# Design review: an antibody Fv against a DUF1380 domain-containing protein

The target is a DUF1380 domain-containing protein from Enterobacterales, possibly one domain of a longer chain: MYGTVSQLCNRLKAQFEGDQKITLIIWRKEDVMRVMGEEHVTGETATEIICDLATWDRDAQHEAGVGAETLRVLADNICYAAERHNRLVTLSACDVEILLQAAERLPEAGPEGEASAVREALMRIHLAINE

The starting binder is an antibody Fv with a heavy chain (VH) and a light chain (VL): VH: EVQLQQSGAELVKPGASVKLSCTASGFYISGHAMHWVKQRPEQGLEWIGRIIHVLNLIKYDPKFQGKATITADTSSNTAYLQLSSLTSEDTAVYYCARGSPLLYWGQGTTLTVSS VL: DIVLTQSQKFMSTSVGDRVSVTCKASQNVNFDLAWYQQKPGQSPKALIYSADIRQSGVPDRFTGSGSGTDFTLTISNVQSEDLAEYFCQQYEDSLLTFGGGTKLEIK

The two are predicted to dock like this:
Amino acid sequence: MYGTVSQLCNRLKAQFEGDQKITLIIWRKEDVMRVMGEEHVTGETATEIICDLATWDRDAQHEAGVGAETLRVLADNICYAAERHNRLVTLSACDVEILLQAAERLPEAGPEGEASAVREALMRIHLAINE
Amino acid sequence: EVQLQQSGAELVKPGASVKLSCTASGFYISGHAMHWVKQRPEQGLEWIGRIIHVLNLIKYDPKFQGKATITADTSSNTAYLQLSSLTSEDTAVYYCARGSPLLYWGQGTTLTVSS
Amino acid sequence: DIVLTQSQKFMSTSVGDRVSVTCKASQNVNFDLAWYQQKPGQSPKALIYSADIRQSGVPDRFTGSGSGTDFTLTISNVQSEDLAEYFCQQYEDSLLTFGGGTKLEIK
């Protein structure tokens, strides 16, 4: 379960008898950052980790467990995906010009923020080609 | 914003295999449970299985064991559903979704198995 | 396998009315029940999760209730855009199952 303290309390009261004994293992983003080290994970990454855990079914949680090693694996995968996304790629100017012509023929569509990101990327590519 | 973009419609022959894709934006799939769901007009929605890639944990509905293979590629942020030994019963719309619960759905991929 | 039964396959209503779609589970699923709306030609859209928690962006006229084996999706002040099929889905068990669906028609 992921949510505010109030939401989680309401769910526990509804799911269990009031005198039923259970154990809770609680992870906050601050706990993740403490275990991992603040130099290795940001608050945003730590929040993403605890959200990821909430998408796991009960069988997966029981099989994998939730501990420092699990958190490290999740953090490493988040960082690896980010590095892969942000890596530099080298292309010939010829190929880039072909792609630019195709992209500039597409109609403007979608939210203004999305269109702005596309325009900014095209601007960066035009600057790089004309150096 | 969380989005799931699926590959385009497929027309395939019986006995063949097909690999459907689901590319995520706004999040990284590696740490999420990524699900596949089959929909036919008369049969409704059927859960196929899910993958949690970072843990290498894959679970299938027994009905799809041996039919479906779910994989993921973190470098492209894409989940895959491969269907083998296709028959007319595999003609359906296939969805990817992030859950549980399944709060975010792809647009669906129509698969037609025709001789 | 947990079987979800939506006893009404079709329902007809009018704009402004109140309608209730029911879902019965073959065993206790606690609060681990979601409701989906599927409009013609579209993918399912999550309305309700955890039986009674509305997904972000879903109008207040959609309300989930129930627990255990008996669940209800209530649509108050029905609008013409609510023409859709509505599915329940349980996730108490890792083998996810869906209800057969209820098609809502607007007169």

## The site

Every structure and every binding outcome described here was computed; nothing was measured at the bench. Residues are numbered sequentially along each chain shown, not by an antibody scheme.

The starting VH lay over target W56 and the helical residues A60, E63, A64, V73 and N77. Its R50 and K59 faced the acidic target residues D57 and D59. The VL covered target R11, A14 and Q15 and reached R58. The site therefore mixes a nonpolar strip with acidic and basic patches. Below, "the reference" means the best design so far.

## CDR-H1 and the nonpolar strip

The first variant combined VH Y28W/G31D with VL F31Y. VH Y28 had packed on target I78, A81 and A82, VH G31 had made a backbone hydrogen bond to target W56, and VL F31 had packed on target R11, A14 and Q15. With these mutations in place, predicted binding to the target was about the same as for the reference, which stayed unchanged. W28 moved to target A81 and H85, while Y31 kept A14 and Q15. D31 gained a hydrogen bond to target N77 but sat near the like-charged D52, so gain and repulsion may have offset each other.

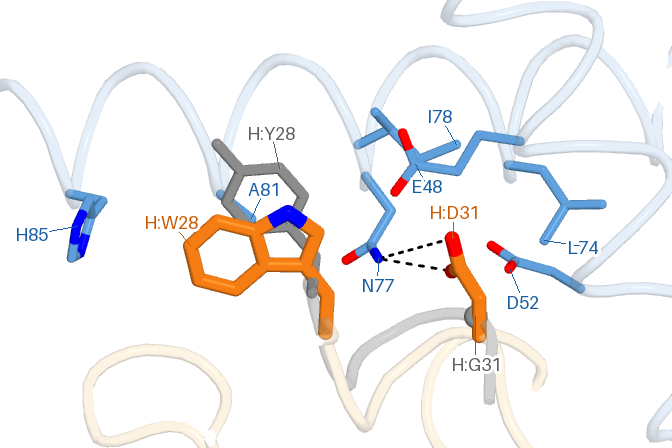
VH Y28W and G31D near target D52, N77, A81 and H85, with the old side chains in gray, the new ones in orange and the target's residues in blue. Here and below, any dashes link polar atoms that lie close in one sampled model; only those that persist from model to model count as bonds in the text.

The next variant carried VH L55D/G99R. L55 had packed on target W56 and A64; G99 had no steady contact. In this variant, the predicted bond with the target was far weaker than in the reference, which was kept. The model gave no reliable placement, so new contacts cannot be described. A likely reason is that D55 put a negative charge where a nonpolar side chain had been, though G99R was never separated from it.

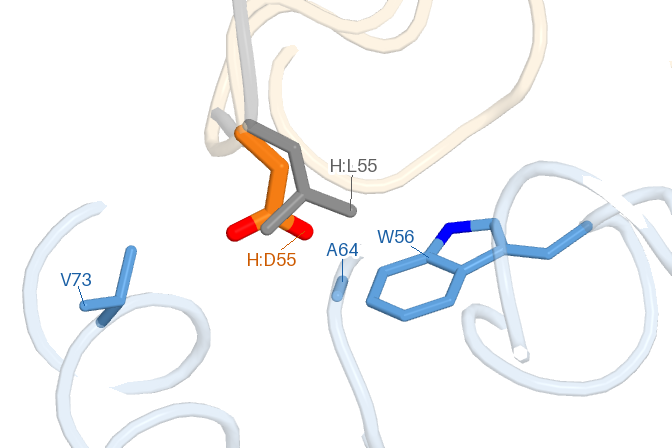
VH L55D laid onto the earlier design's pose, beside target W56, A64 and V73.

VH G31K/H32Q followed. G31 had offered its backbone to target W56, and H32 had hydrogen-bonded to and packed on target D52. It would seem that this pair left predicted affinity for the target lower, and neither mutation was carried forward. The placement was again unreliable. Charge alone does not explain the result, since a lysine near the acidic D52 might have been expected to help.

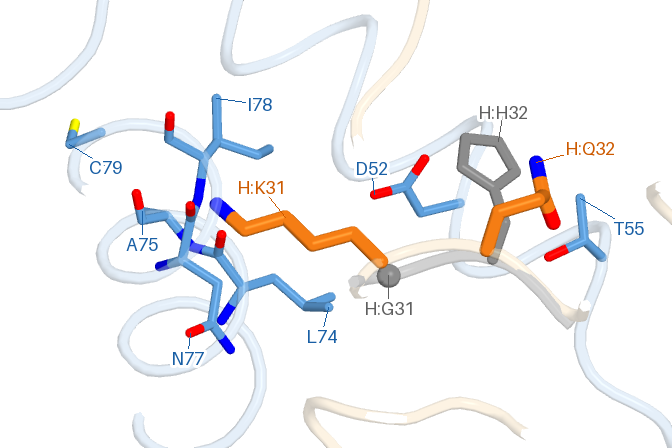
VH G31K and H32Q laid onto the earlier design's pose, near target D52, T55 and N77.

## The arginine at VH 50 and its surroundings

Another variant joined VH A33N/R50Y to VL N30S. A33 had only grazed target T55, R50 had formed a salt bridge with target D57, and VL N30 had packed on target Q15. Predicted affinity for the target, with the reference as comparison, decreased sharply, and the reference stood. No trustworthy pose emerged. Tyrosine cannot replace arginine's positive charge, so the loss of that salt bridge probably contributed, alongside two untested partners.

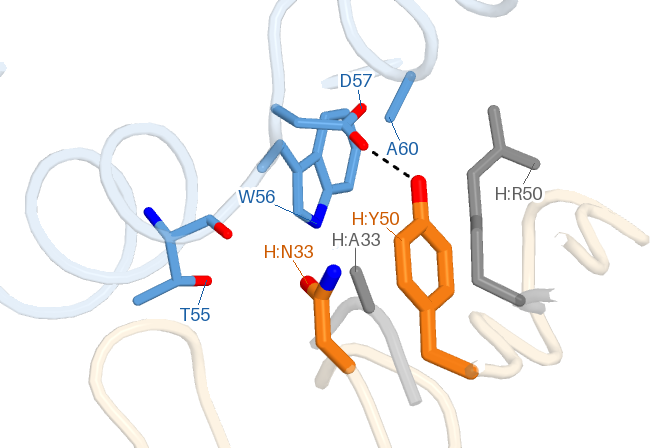
VH R50Y and A33N near target T55, W56, D57 and A60.

R50Y returned in VH R50Y/I52L/L55R with VL E92Q. Besides the R50 salt bridge, I52 had packed on target W56, L55 on W56 and A64, and VL E92 had bonded to target R58 through both its backbone and its charge. Our model suggested that this combination strongly hindered recognition of the target; none of it was kept. The pose was too uncertain to read. Removing the charges at VH 50 and VL 92 may have cost two salt bridges, but the four effects cannot be told apart.

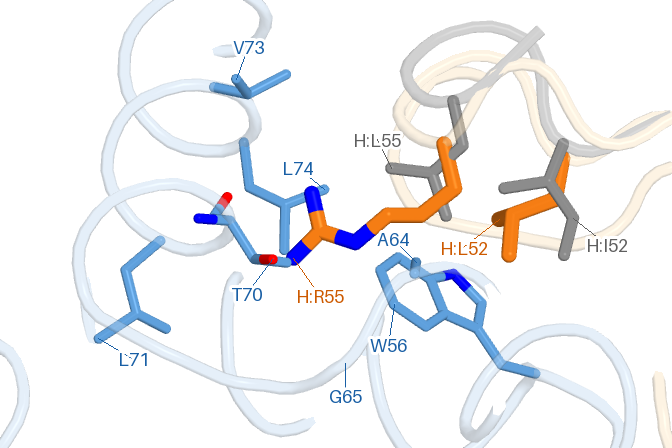
VH L55R and I52L laid onto the earlier design's pose, near target W56, A64, V73 and L74.

## CDR-H2 on the helix, with both chains adjusting

Next came VH L55F/S100N with VL N30Y/F31M. L55 still packed on target W56 and A64, S100 barely met T55, VL N30 lay on Q15, and VL F31 covered R11, A14 and Q15. With these four mutations in place, predicted binding to the target was stronger than for the reference, and all four were carried forward. F55 kept W56 and A64 and added target T70 and V73. Its larger nonpolar surface probably helped. Y30 held Q15, M31 kept only A14, and N100 made slight contact with T55, W56 and D57.

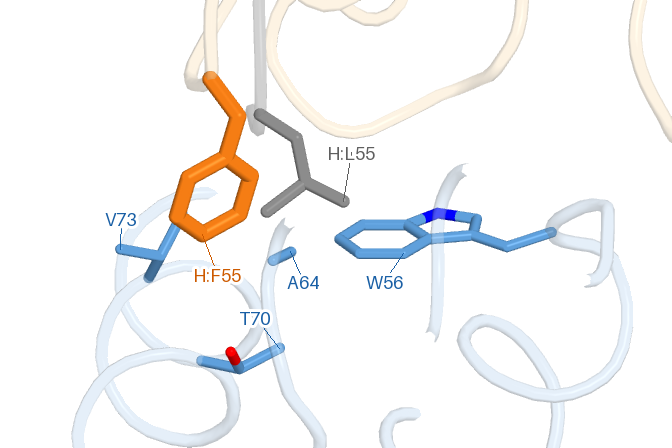
VH L55F against target W56, A64, T70 and V73.

On that new reference, VH G26Y/H32S/L57I was tried. G26 had no steady contact, H32 packed on target D52, and L57 packed on A60 and E63. In this variant, the predicted bond with the target was stronger than in the reference, so all three mutations were retained. I57 added target A64, S32 hydrogen-bonded to D52, and Y26 still had no steady contact. VH Y28 regained I78 and A82, while VL S50 and D52 lost their bonds to target R11. The extra nonpolar contact at VH 57 may have contributed.

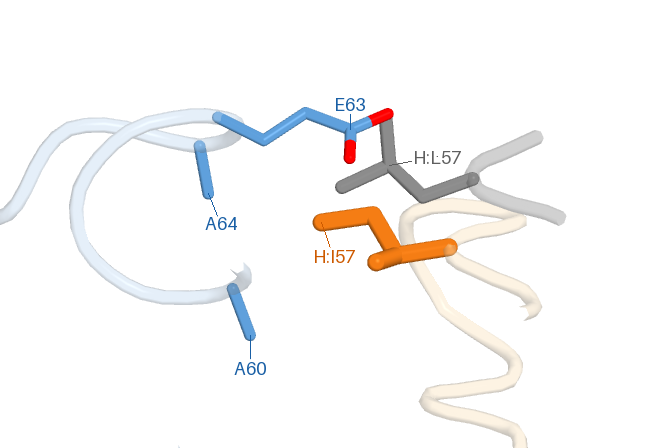
VH L57I beside target A60, E63 and A64.

VH I52V/L102P came next. I52 packed on target W56; L102 had no steady contact. It would seem that this pair left predicted affinity for the target higher, and both mutations joined the reference. The whole pose shifted. V52 packed on target W56 and D57, and P102 still touched nothing steadily. VH Y26 now packed on Y80 and R84 and shared a backbone hydrogen bond with A81, while Y28 left I78, A81 and A82. The gain may owe more to this resettling than to either new side chain's own contacts.

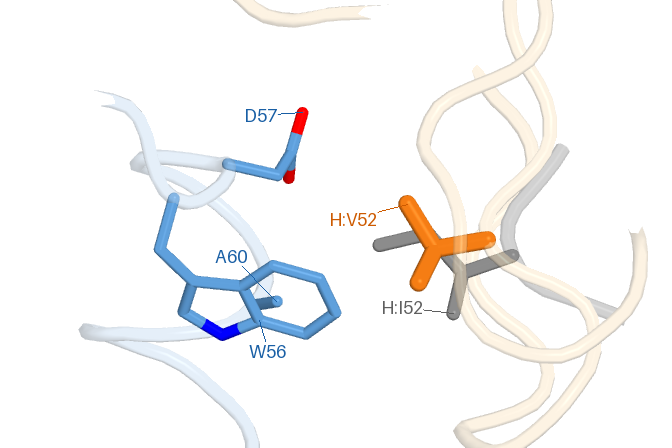
VH I52V near target W56, D57 and A60, with the old binder laid onto the new pose.

## The CDR-H1 edge and the light-chain patch

VH Y26G was then paired with VL M31F. In the shifted pose, Y26 packed on target Y80, E83 and R84 and bonded to A81 through its backbone; M31 packed on R11 and Q15. Predicted affinity for the target, measured against the reference, decreased, and both mutations were dropped. G26 merely grazed Y80, whereas F31 added A14. The missing tyrosine surface is the likelier cause, though the pair was not separated.

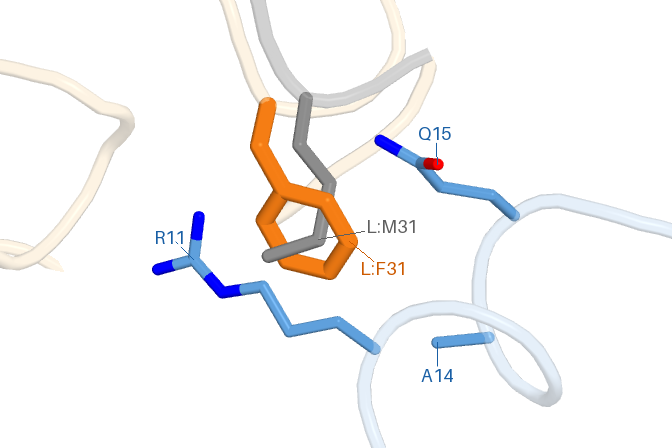
VL M31F near target R11, A14 and Q15.

Y26G appeared again, with VL Y30N/I53T. Y30 had packed on target Q15 and F16, and I53 on R11. Our model suggested that this variant hindered recognition of the target, so the reference remained. G26 again had little contact, N30 kept Q15 but lost F16, and T53 scarcely met R11. Less side-chain surface at all three positions fits the result.

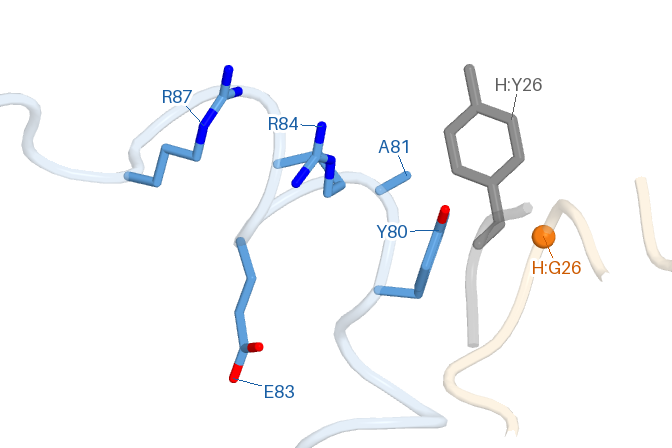
VH Y26G near target Y80, A81, E83 and R84.

VH Y28N with VL D32S followed. Y28 had packed on target D76 and Y80, with a backbone hydrogen bond to N77; VL D32 had formed a salt bridge with R58. With both mutations in place, predicted binding to the target was weaker than for the reference, and neither was kept. N28 retained N77 and Y80 but not D76. S32, being uncharged, could not hold R58, although VL E92 formed a salt bridge there instead. Contacts from VH Y26 to Y80 and A81 also disappeared.

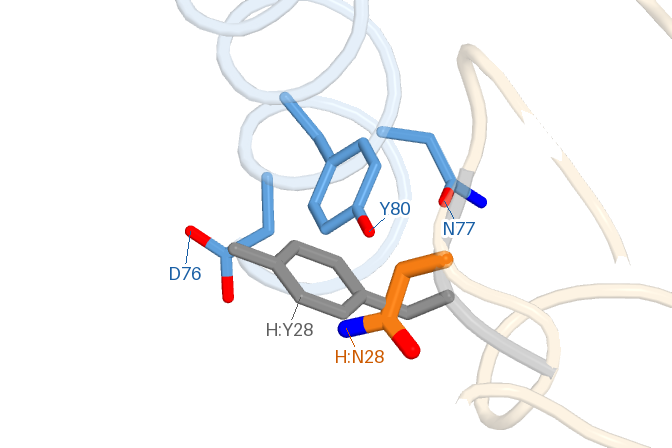
VH Y28N near target D76, N77 and Y80.

## VH 55 and its neighbours revisited

The next variant held VH S32N/F55L/N100S and VL M31F. S32 barely met target N77, F55 packed on W56, A64 and E69, N100 packed on D57 and hydrogen-bonded to the backbone of W56, and VL M31 lay on R11 and Q15. In this variant, the predicted bond with the target was far weaker than in the reference, which was retained. L55 kept all three of F55's partners, S100 exchanged the W56 bond for one to D57, and F31 added A14. VH Y26 lost Y80 and A81. These changes do not clearly account for so large a drop.

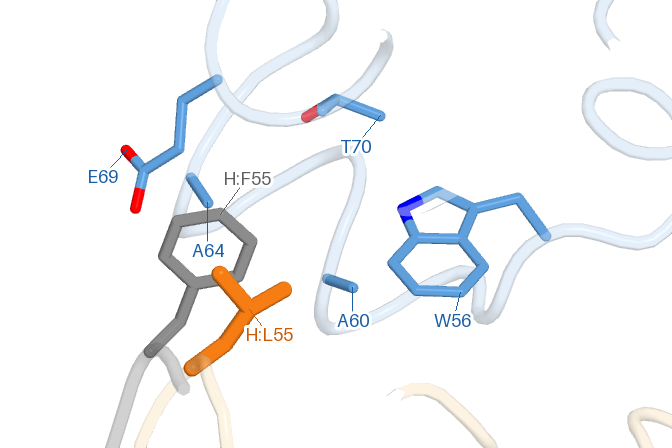
VH F55L near target W56, A64, E69 and T70.

VH G31S/R50F/F55Y was tried next. G31 made a backbone hydrogen bond to target N77, R50 formed salt bridges with D57 and D59, and F55 packed on W56, A64 and E69. It would seem that this set left predicted affinity for the target far lower, and it was rejected. No dependable pose was available. Phenylalanine at VH 50 cannot pair with the two acids, a plausible contributor among three changes.

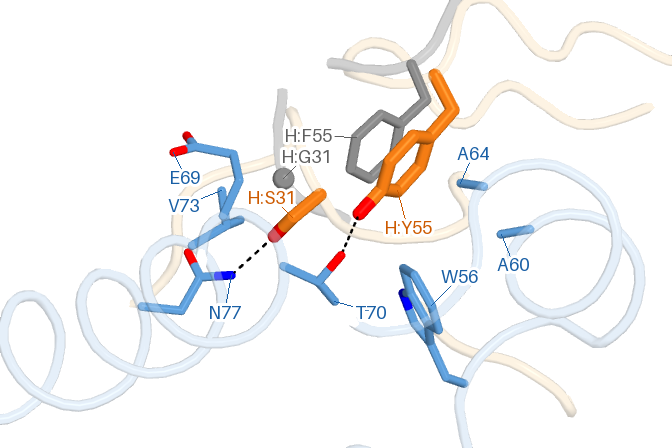
VH F55Y and G31S near target W56, A64, E69 and N77.

VH F55G/K59R was combined with VL E92R. F55 had the same three partners, K59 packed on target D59 and bridged E63, and VL E92 bonded to R58 through its backbone. Predicted affinity for the target, relative to the reference, decreased, and the reference was unchanged. G55 hardly touched A64, R59 bridged both D59 and E63, and R92 kept the backbone bond but brought like charge close to R58. Lost surface at VH 55 and repulsion at VL 92 are both reasonable suspects.

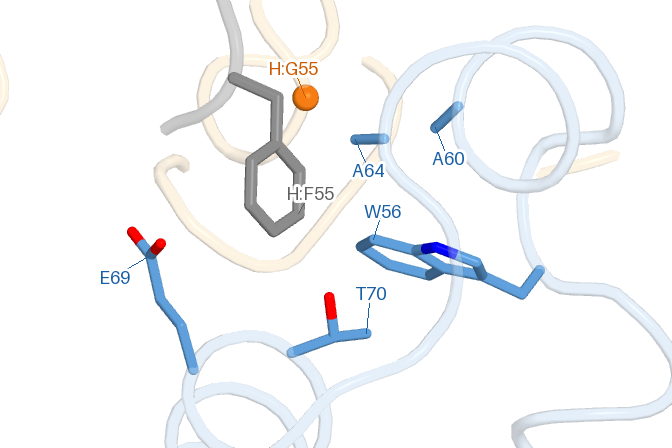
VH F55G near target W56, A64, E69 and T70.

## The best design and what this target wants

The best design overall was the reference set by VH I52V/L102P, which also carried VH G26Y/H32S/L55F/L57I/S100N and VL N30Y/F31M. Its predicted binding was far stronger than the starting design's: VH: EVQLQQSGAELVKPGASVKLSCTASYFYISGSAMHWVKQRPEQGLEWIGRIVHVFNIIKYDPKFQGKATITADTSSNTAYLQLSSLTSEDTAVYYCARGNPPLYWGQGTTLTVSS VL: DIVLTQSQKFMSTSVGDRVSVTCKASQNVYMDLAWYQQKPGQSPKALIYSADIRQSGVPDRFTGSGSGTDFTLTISNVQSEDLAEYFCQQYEDSLLTFGGGTKLEIK

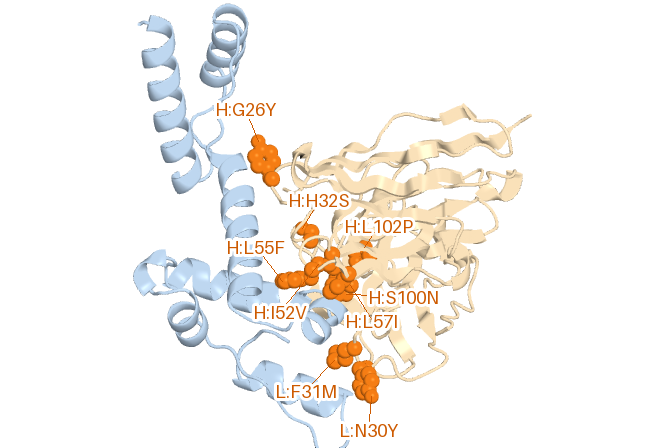
The whole complex, with the target in pale blue, the binder in pale orange and the side chains that differ from the start shown as orange spheres.

The predictions favor a large nonpolar side chain at VH 55, over target W56 and A64. Phenylalanine did best; aspartate, arginine, tyrosine and glycine all appeared in weaker variants, as did a return to leucine, always with other mutations. Valine at VH 52 and isoleucine at VH 57 suit the same strip.

Arginine at VH 50 looks worth keeping for target D57 and D59, since every variant that replaced it with an aromatic fell far behind. A positive charge at VH 59 suits D59 and E63.

At the CDR-H1 edge, tyrosine is favored at VH 26, near target Y80, E83 and R84; both returns to glycine came in weaker variants. Tyrosine also fits VH 28, although tryptophan was tolerated in one combination.

On the light chain, the predictions favor tyrosine at VL 30 for target Q15 and F16, methionine at VL 31, and a nonpolar side chain at VL 53 beside R11. Acidic residues at VL 32 and VL 52 suit R58 and R11 respectively. At VL 92, glutamate is the safer choice, and a positive charge beside R58 is best avoided.

Most of these lessons come from combined mutations, so testing them one at a time would be the most useful next step.